The target was N-(5'-phosphoribosyl)anthranilate isomerase from Mycobacteriales, and the binder was a 77-residue minibinder.

Target sequence: MTVRAKVCGIRSAADLETAVSAGADAVGFISGTTHFSEDALTAEAAAWLSESTPSFVNRVLVTHLEEAHAILELADRIGADTIQVHGLVDTPTLRAVHAAARGRTIVRAVHVTGADAVARALDIAVDCDAVLLDSRTTDRLGGTGRTHDWAVSARIVRELALIGRPVILAGGLTADNVDEAIEAVRPFGVDVNSGVETETGDKDFAACAAFVKTAHEHEPGYPVPVPRPRGRGLQPSGSPR

Starting binder sequence: GDDAFDDDFSEAEKAFIQRIARAMAQAQAQGINVDEEEFQRIIRKLKRIRRKRGRPDLSDDRIRDVFDRKLERARRR

Backbone model:
Amino acid sequence: MTVRAKVCGIRSAADLETAVSAGADAVGFISGTTHFSEDALTAEAAAWLSESTPSFVNRVLVTHLEEAHAILELADRIGADTIQVHGLVDTPTLRAVHAAARGRTIVRAVHVTGADAVARALDIAVDCDAVLLDSRTTDRLGGTGRTHDWAVSARIVRELALIGRPVILAGGLTADNVDEAIEAVRPFGVDVNSGVETETGDKDFAACAAFVKTAHEHEPGYPVPVPRPRGRGLQPSGSPR
Amino acid sequence: GDDAFDDDFSEAEKAFIQRIARAMAQAQAQGINVDEEEFQRIIRKLKRIRRKRGRPDLSDDRIRDVFDRKLERARRR
């Protein structure tokens, strides 16, 4: 199994075609924001693009909504396969979304600003199916463009592997740095948004293809999850914390 | 009227600025405010684009003035 590649911030049919033709495993639709985002879609536009997405490409709702029922209603409306919870969502809300996911994958975003992100990722990992790390750093000194310090993200990958939770690395990735990022972090997947755009903000095919190709040339440090046993009934949710 | 852009911006940069200003105007019409943090992210994105093309850095105030003028124009449409 190779590292999975997600192209986020799909805003048009042209962007969707570009990402899919480049071989993206997943596409991200940003909808339901609590503040302006240049990539935000109305629920109607997100639903249309989602419906236009071909089979075997995972459709990810990226949302900043903070209420469980609103998040789930939006995911239903657009037909998402995955919900990436990116807003200010507390533990009870995350649990409610996860419990009511109805076969959807729940990804929780975590900002990596320091070593405390390890504990935060571990705390939330039991309440979701995967963790996305926004590891954008300010390690550029005078605009040098030096590669990001991914040491904390690599620790998170190793720790979450012990509990069977895949990690998706995001934040400042490009076709030029994703090879080094994967070697340092060994994630299950990688996510890119602006790093594969043209100057006008449209997705660039060559950049998307290079990003996806590079990801697919690597194996994750996290082994393929063992399939869940078949025939088991619904397990009680809300195990004591 | 006179375009708020000057010779400091390429056609691609002007297109980026116009797209963002239109999206901001649409968001504001729906009651979604543009907070300072998101505006700063947009400024940083434009500066990154300029650096990759070897274009001179512009001050945050210069960039804000262009966005403010384009946003105002987009609101009147």

All structures and effects reported here were computed; none was measured by experiment.

Step 1 combined four mutations in the starting design, which served as the first template: A12S, F16L, M24Q and R53F. In the binder, Ala12 packed against target Glu199, Phe16 made only slight contact with target Glu38, Glu199 and Thr200, and Met24 lay against target Phe36. Binder Arg53 packed on target Glu199 and formed a salt bridge with it. The variant underperformed the template in silico, and the template was kept. Its modelled pose was too uncertain to show new contacts. Phenylalanine carries no charge, so R53F would be expected to give up the salt bridge with Glu199, but the four effects cannot be separated.

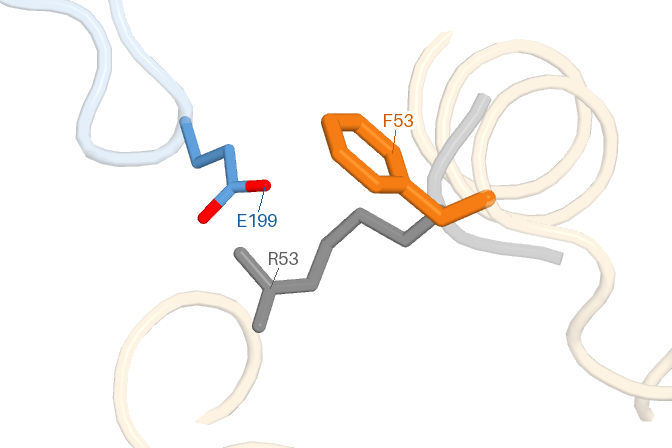
Close-up of R53F, laid onto the earlier design's pose, with the old side chain in gray, the new one in orange and target residue Glu199 in blue. Each close-up shows one of several predicted models, with close polar atoms joined by dashes; the discussion ignores those that don't recur across predictions.

Step 2 joined A27I, E38L and R53K. Binder Ala27 and binder Glu38 both packed on target Phe36, from helix 2 and helix 3 respectively, while Arg53 held its salt bridge with target Glu199. The triple mutant was a poorer predicted binder, so the template again stayed as it was. No reliable contacts could be read for the new side chains. Lysine keeps the positive charge at position 53, so loss of charge there cannot be the explanation, and the contacts do not show which mutation was responsible.

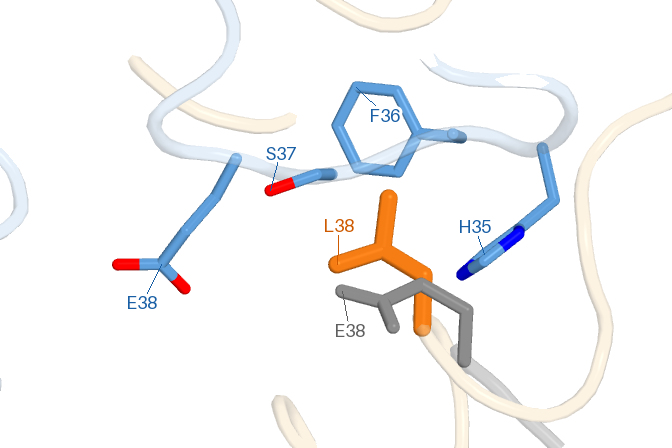
Close-up of E38L, laid onto the earlier design's pose, with target residues His35, Phe36, Ser37 and Glu38.

Step 3 tested a single mutation, A23L. Ala23 sat on helix 2 of the binder, where its small side chain packed against target Phe36. The mutation was predicted to weaken binding, and Ala23 was retained. The position of the leucine in the complex was not modelled with confidence. Leucine is considerably bulkier than alanine, so crowding near Phe36 is a plausible cause.

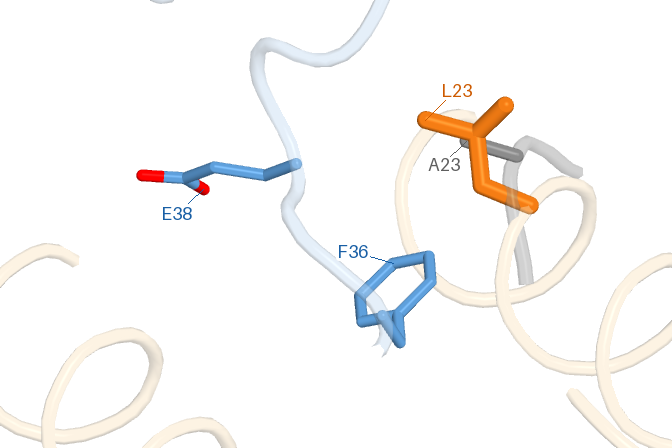
Close-up of A23L with target residues Phe36 and Glu38.

Step 4 was also a single mutation, E38Q, on helix 3 of the binder. The glutamate it replaced packed on target Phe36. In silico, the glutamine variant outperformed the template and took its place. Gln38 still packed on Phe36 and added a hydrogen bond to that residue's backbone. This extra polar contact probably accounts for the predicted gain.

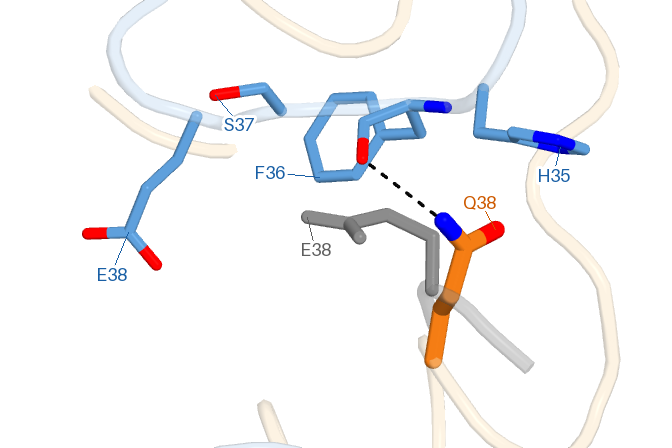
Close-up of E38Q with target residues His35, Phe36, Ser37 and Glu38.

Step 5 brought together R19L, I32V and R53K. Binder Arg19 packed on target Arg11 despite their like charges, formed a salt bridge with target Glu38 and hydrogen-bonded to the backbone of target Thr200. Ile32, in a binder loop, packed on target Thr34, His35 and Phe36, and Arg53 paired with target Glu199. The combination was predicted to destabilize the complex by a large margin, and the template was unchanged. The new contacts could not be assigned. Leucine can form neither a salt bridge nor a side-chain hydrogen bond, so R19L is a likely contributor, though the step did not isolate it.

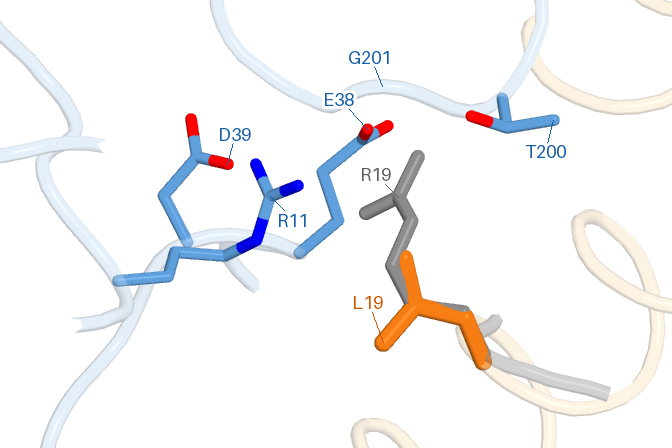
Close-up of R19L, laid onto the earlier design's pose, with target residues Arg11, Glu38, Asp39, Thr200 and Gly201.

Step 6 introduced F67L on helix 4 of the binder, at a residue with no steady contact with the target. Predicted binding was essentially unchanged, and the template was kept. Leu67 made no steady contact either. Elsewhere, binder Ala27 and Ile32 no longer packed on target Phe36 in the model, yet this had no clear effect on the overall prediction.

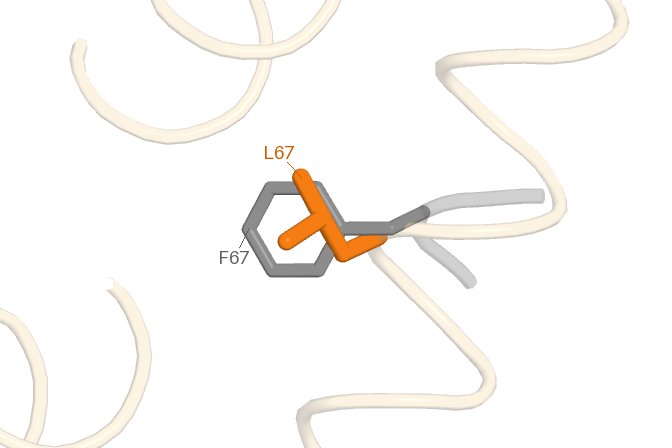
Close-up of F67L, where no target residue is close enough to be drawn.

Step 7 reversed a charge on the same helix with R73E. Arg73 had no steady contact with the target. The variant performed on a par with the template, which was not replaced. Glu73 likewise stayed clear of the target, and its distance from the interface probably explains why even a change from positive to negative charge mattered so little.

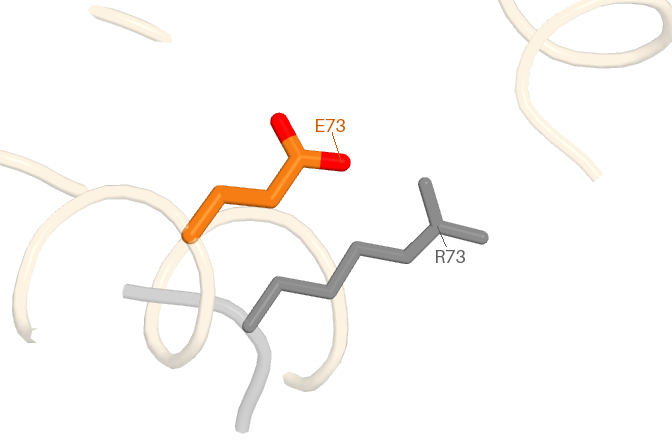
Close-up of R73E, where no target residue is close enough to be drawn.

Step 8 shortened three hydrophobic side chains through M24A, I32V and I42V. Binder Met24 and Ile42 packed on target Phe36, and Ile32 reached target Thr34, His35 and Phe36. The variant was a far poorer predicted binder, and none of the three mutations was carried forward. Its contacts could not be modelled with confidence. Smaller side chains offer less hydrophobic surface to this part of the target, a reasonable explanation for the combined loss but not for any one mutation.

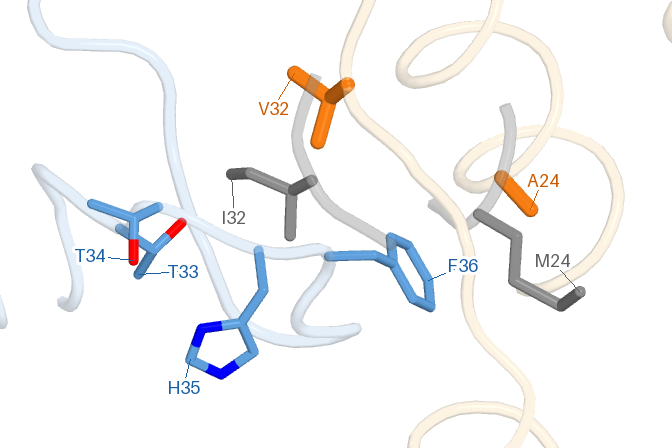
Close-up of I32V and M24A with target residues Thr33, Thr34, His35 and Phe36.

Step 9 combined Q30E, E36D and Q38D. Neither Gln30 nor Glu36 of the binder had a steady target contact, whereas binder Gln38 packed on target Phe36 and hydrogen-bonded to its backbone. Together the mutations were predicted to strengthen binding, and the triple mutant became the template. Asp38 kept the packing on Phe36 but not the hydrogen bond. Binder Arg41 now hydrogen-bonded to the Phe36 backbone and formed a salt bridge with target Glu38, while Arg19 lost its own salt bridge with Glu38. Binder Phe16 gained packing on target Thr200, and Glu30 only grazed target Thr42. The new Arg41 contacts may have offset what was lost, but the step does not assign the gain to one mutation.

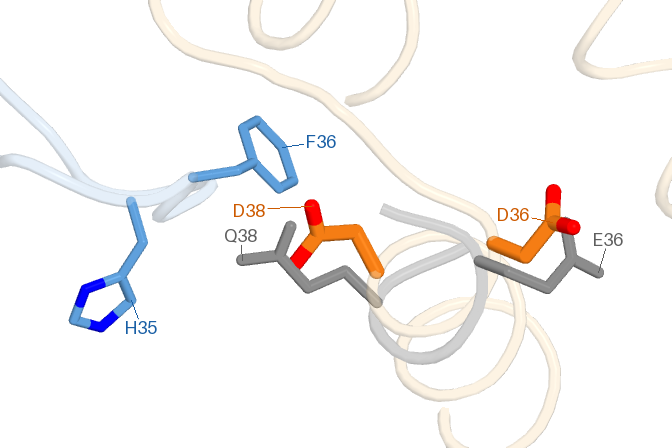
Close-up of Q38D and E36D with target residues His35 and Phe36.

Step 10 comprised D35T, I42T, K70A and R77Q. Only Ile42 touched the target steadily, packing on target Phe36 and Glu38; the other three residues made no steady contact. The quadruple mutant was a better predicted binder than the template and replaced it. Thr42 had no steady target contact, nor did the other new residues. Arg19 regained its salt bridge with target Glu38, while Arg41 lost both contacts it had acquired in the previous step. These exchanges do not clearly explain the improvement, and no single mutation can be credited with it.

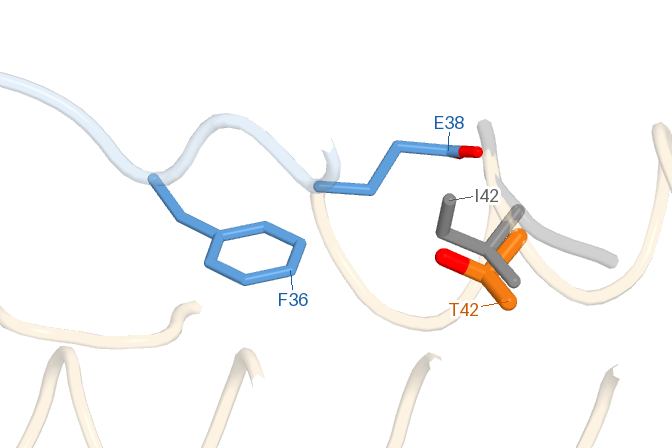
Close-up of I42T with target residues Phe36 and Glu38.

Step 11 returned position 30 to its original residue with E30Q. Binder Glu30 made only slight contact with target Thr42. The mutation left predicted binding about where it was, and Glu30 remained in the template. Gln30 made the same marginal contact, which suggests that charge at this edge position counts for little.

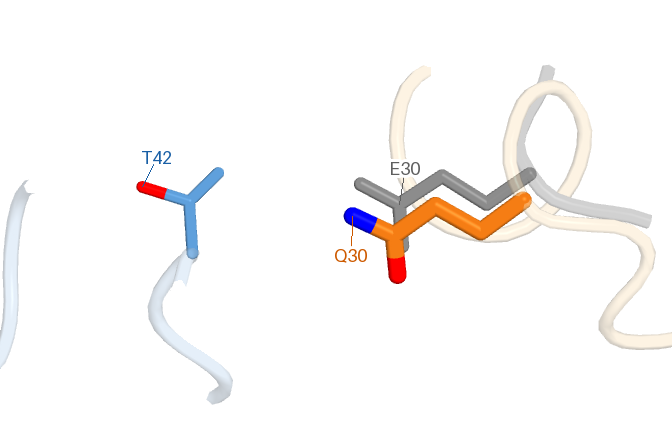
Close-up of E30Q with target residue Thr42.

Step 12 placed three mutations on helix 2 of the binder: A15S, I20M and A27S. Ala15 lightly touched target Thr200, Ile20 packed on target Glu38, and Ala27 packed on target Phe36. The variant was predicted to destabilize the complex relative to the template, which was retained. Ser15 did pack on Thr200, and Met20 reached both Phe36 and Glu38, but Ser27 made only weak contact with target Phe36 and Ser37. Binder Gln26 gained packing on target Thr42. Against this, Ala12 lost its packing on Glu199, Phe16 its packing on Thr200, and Lys45 a salt bridge with target Glu197. These losses may have outweighed the gains, although the responsible mutation remains unknown.

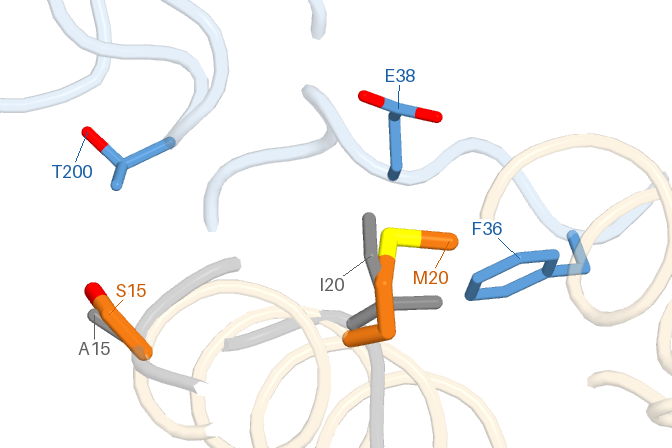
Close-up of I20M and A15S with target residues Phe36, Glu38 and Thr200.

Step 13 was the single mutation I49R on helix 3 of the binder. Ile49 packed its hydrophobic side chain on target Glu199. With arginine in its place, the binder outperformed the template in silico and became the new one. Arg49 formed a salt bridge with target Glu197 and hydrogen-bonded to the backbone of target Ser194. Binder Arg55 also gained a salt bridge with Glu199, although binder Glu13 now lay close to that residue with the same negative charge. A positive side chain probably suits this acidic patch better than a hydrophobic one.

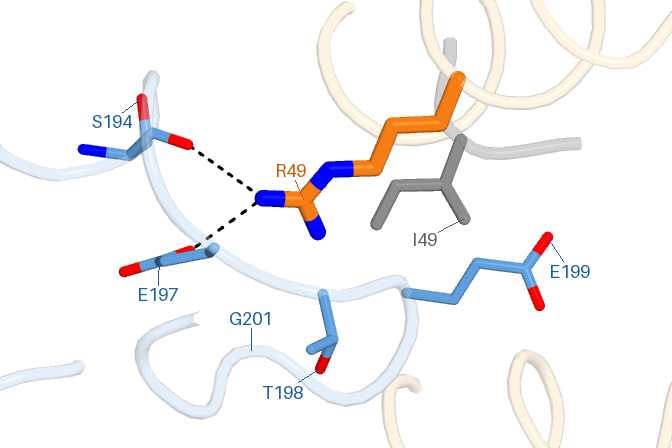
Close-up of I49R with target residues Ser194, Glu197, Thr198, Glu199 and Gly201.

Step 14 combined F16Y, R19D and R44Y. Binder Phe16 packed on target Thr200, and Arg44 lightly touched target Thr138. Arg19 lay against target Arg11, bridged target Glu38 and hydrogen-bonded to the Thr200 backbone. The triple mutant was predicted to weaken binding severely, and the template stayed in place. Tyr16 gained a hydrogen bond to target Glu38 and packed on Glu38, Thr200 and Gly201, while Tyr44 packed on target Arg140. Asp19, however, had no steady target contact, and binder Ala27 no longer packed on Phe36. Replacing a positive charge with a negative one beside Glu38 is a likely contributor, though not one tested alone.

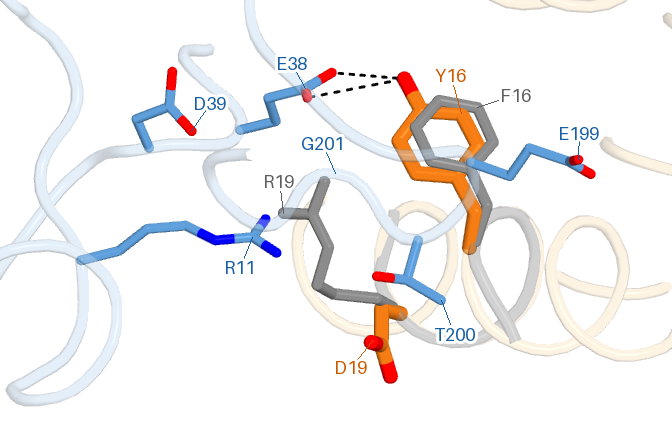
Close-up of F16Y and R19D with target residues Arg11, Glu38, Asp39, Glu199, Thr200 and Gly201.

Step 15 tested M24L on helix 2, where Met24 packed on target Phe36. The mutation made a poorer predicted binder, and methionine was kept. Leu24 still packed on Phe36, but binder Val34 no longer did. Leucine is similarly hydrophobic but differs in shape, so the fit around Phe36 may matter as well as the hydrophobic character.

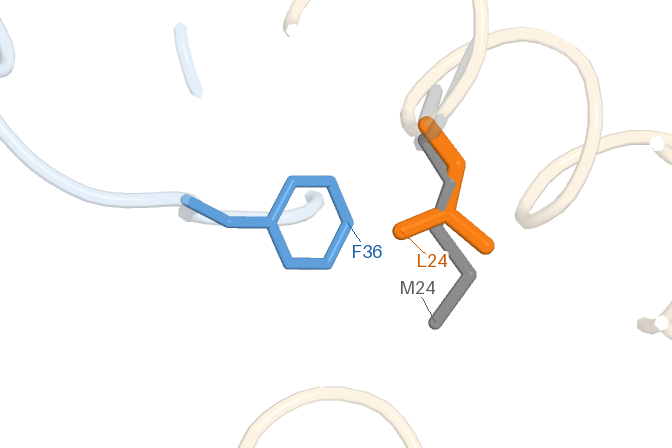
Close-up of M24L with target residue Phe36.

The template from step 13 was therefore the overall best design, and it was predicted to be a far better binder than the starting design. It carried Q30E, D35T, E36D, E38D, I42T, I49R, K70A and R77Q.

Final binder sequence: GDDAFDDDFSEAEKAFIQRIARAMAQAQAEGINVTDEDFQRTIRKLKRRRRKRGRPDLSDDRIRDVFDRALERARRQ

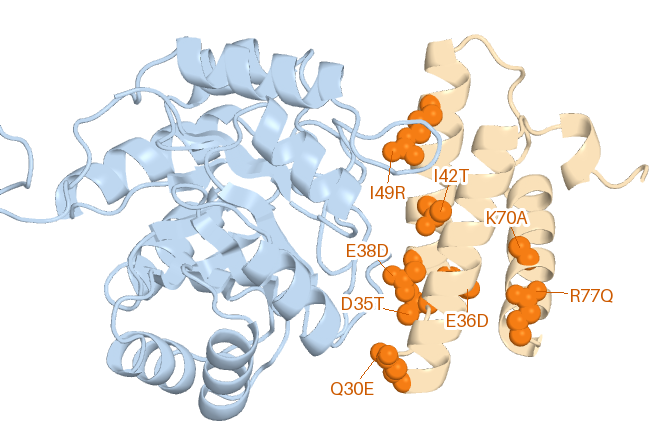
The whole final complex, with the target in pale blue, the binder in pale orange and the side chains that differ from the start shown as orange spheres.

For this target, the predictions favor a binder that covers Phe36 with closely fitted side chains and meets the acidic residues Glu38, Glu197 and Glu199 with positive charge. Around Phe36, small Ala23 and flexible, hydrophobic Met24 were each preferred to leucine in single-mutation tests. Ala27 and Ile32 also belong to this surface. Replacements there appeared only in weaker combinations, so keeping them is prudent rather than proven. At position 38, glutamine improved on glutamate by itself, and aspartate was accepted within a favorable combination; leucine appeared only in an unfavorable one.

On the charged side, Arg49 has the clearest support, since its benefit was isolated. Arg19 links target Glu38 to the Thr200 backbone, and both combinations that replaced it fared far worse. Arg53 pairs with Glu199, and every combination that removed it, even for lysine, was predicted to be weaker. Lys45 and Arg55 add further salt bridges in the final model but were never mutated.

The predictions advise against extra bulk at position 23 and against giving up the arginines that face acidic residues. Packing alone is an incomplete guide: I42T lost its target contacts within a combination that improved the prediction. Positions 67 and 73, away from the target, tolerated mutation with little predicted effect, as did position 30 at the interface's edge, so they offer more freedom for change than the residues facing Phe36 and the acidic patch.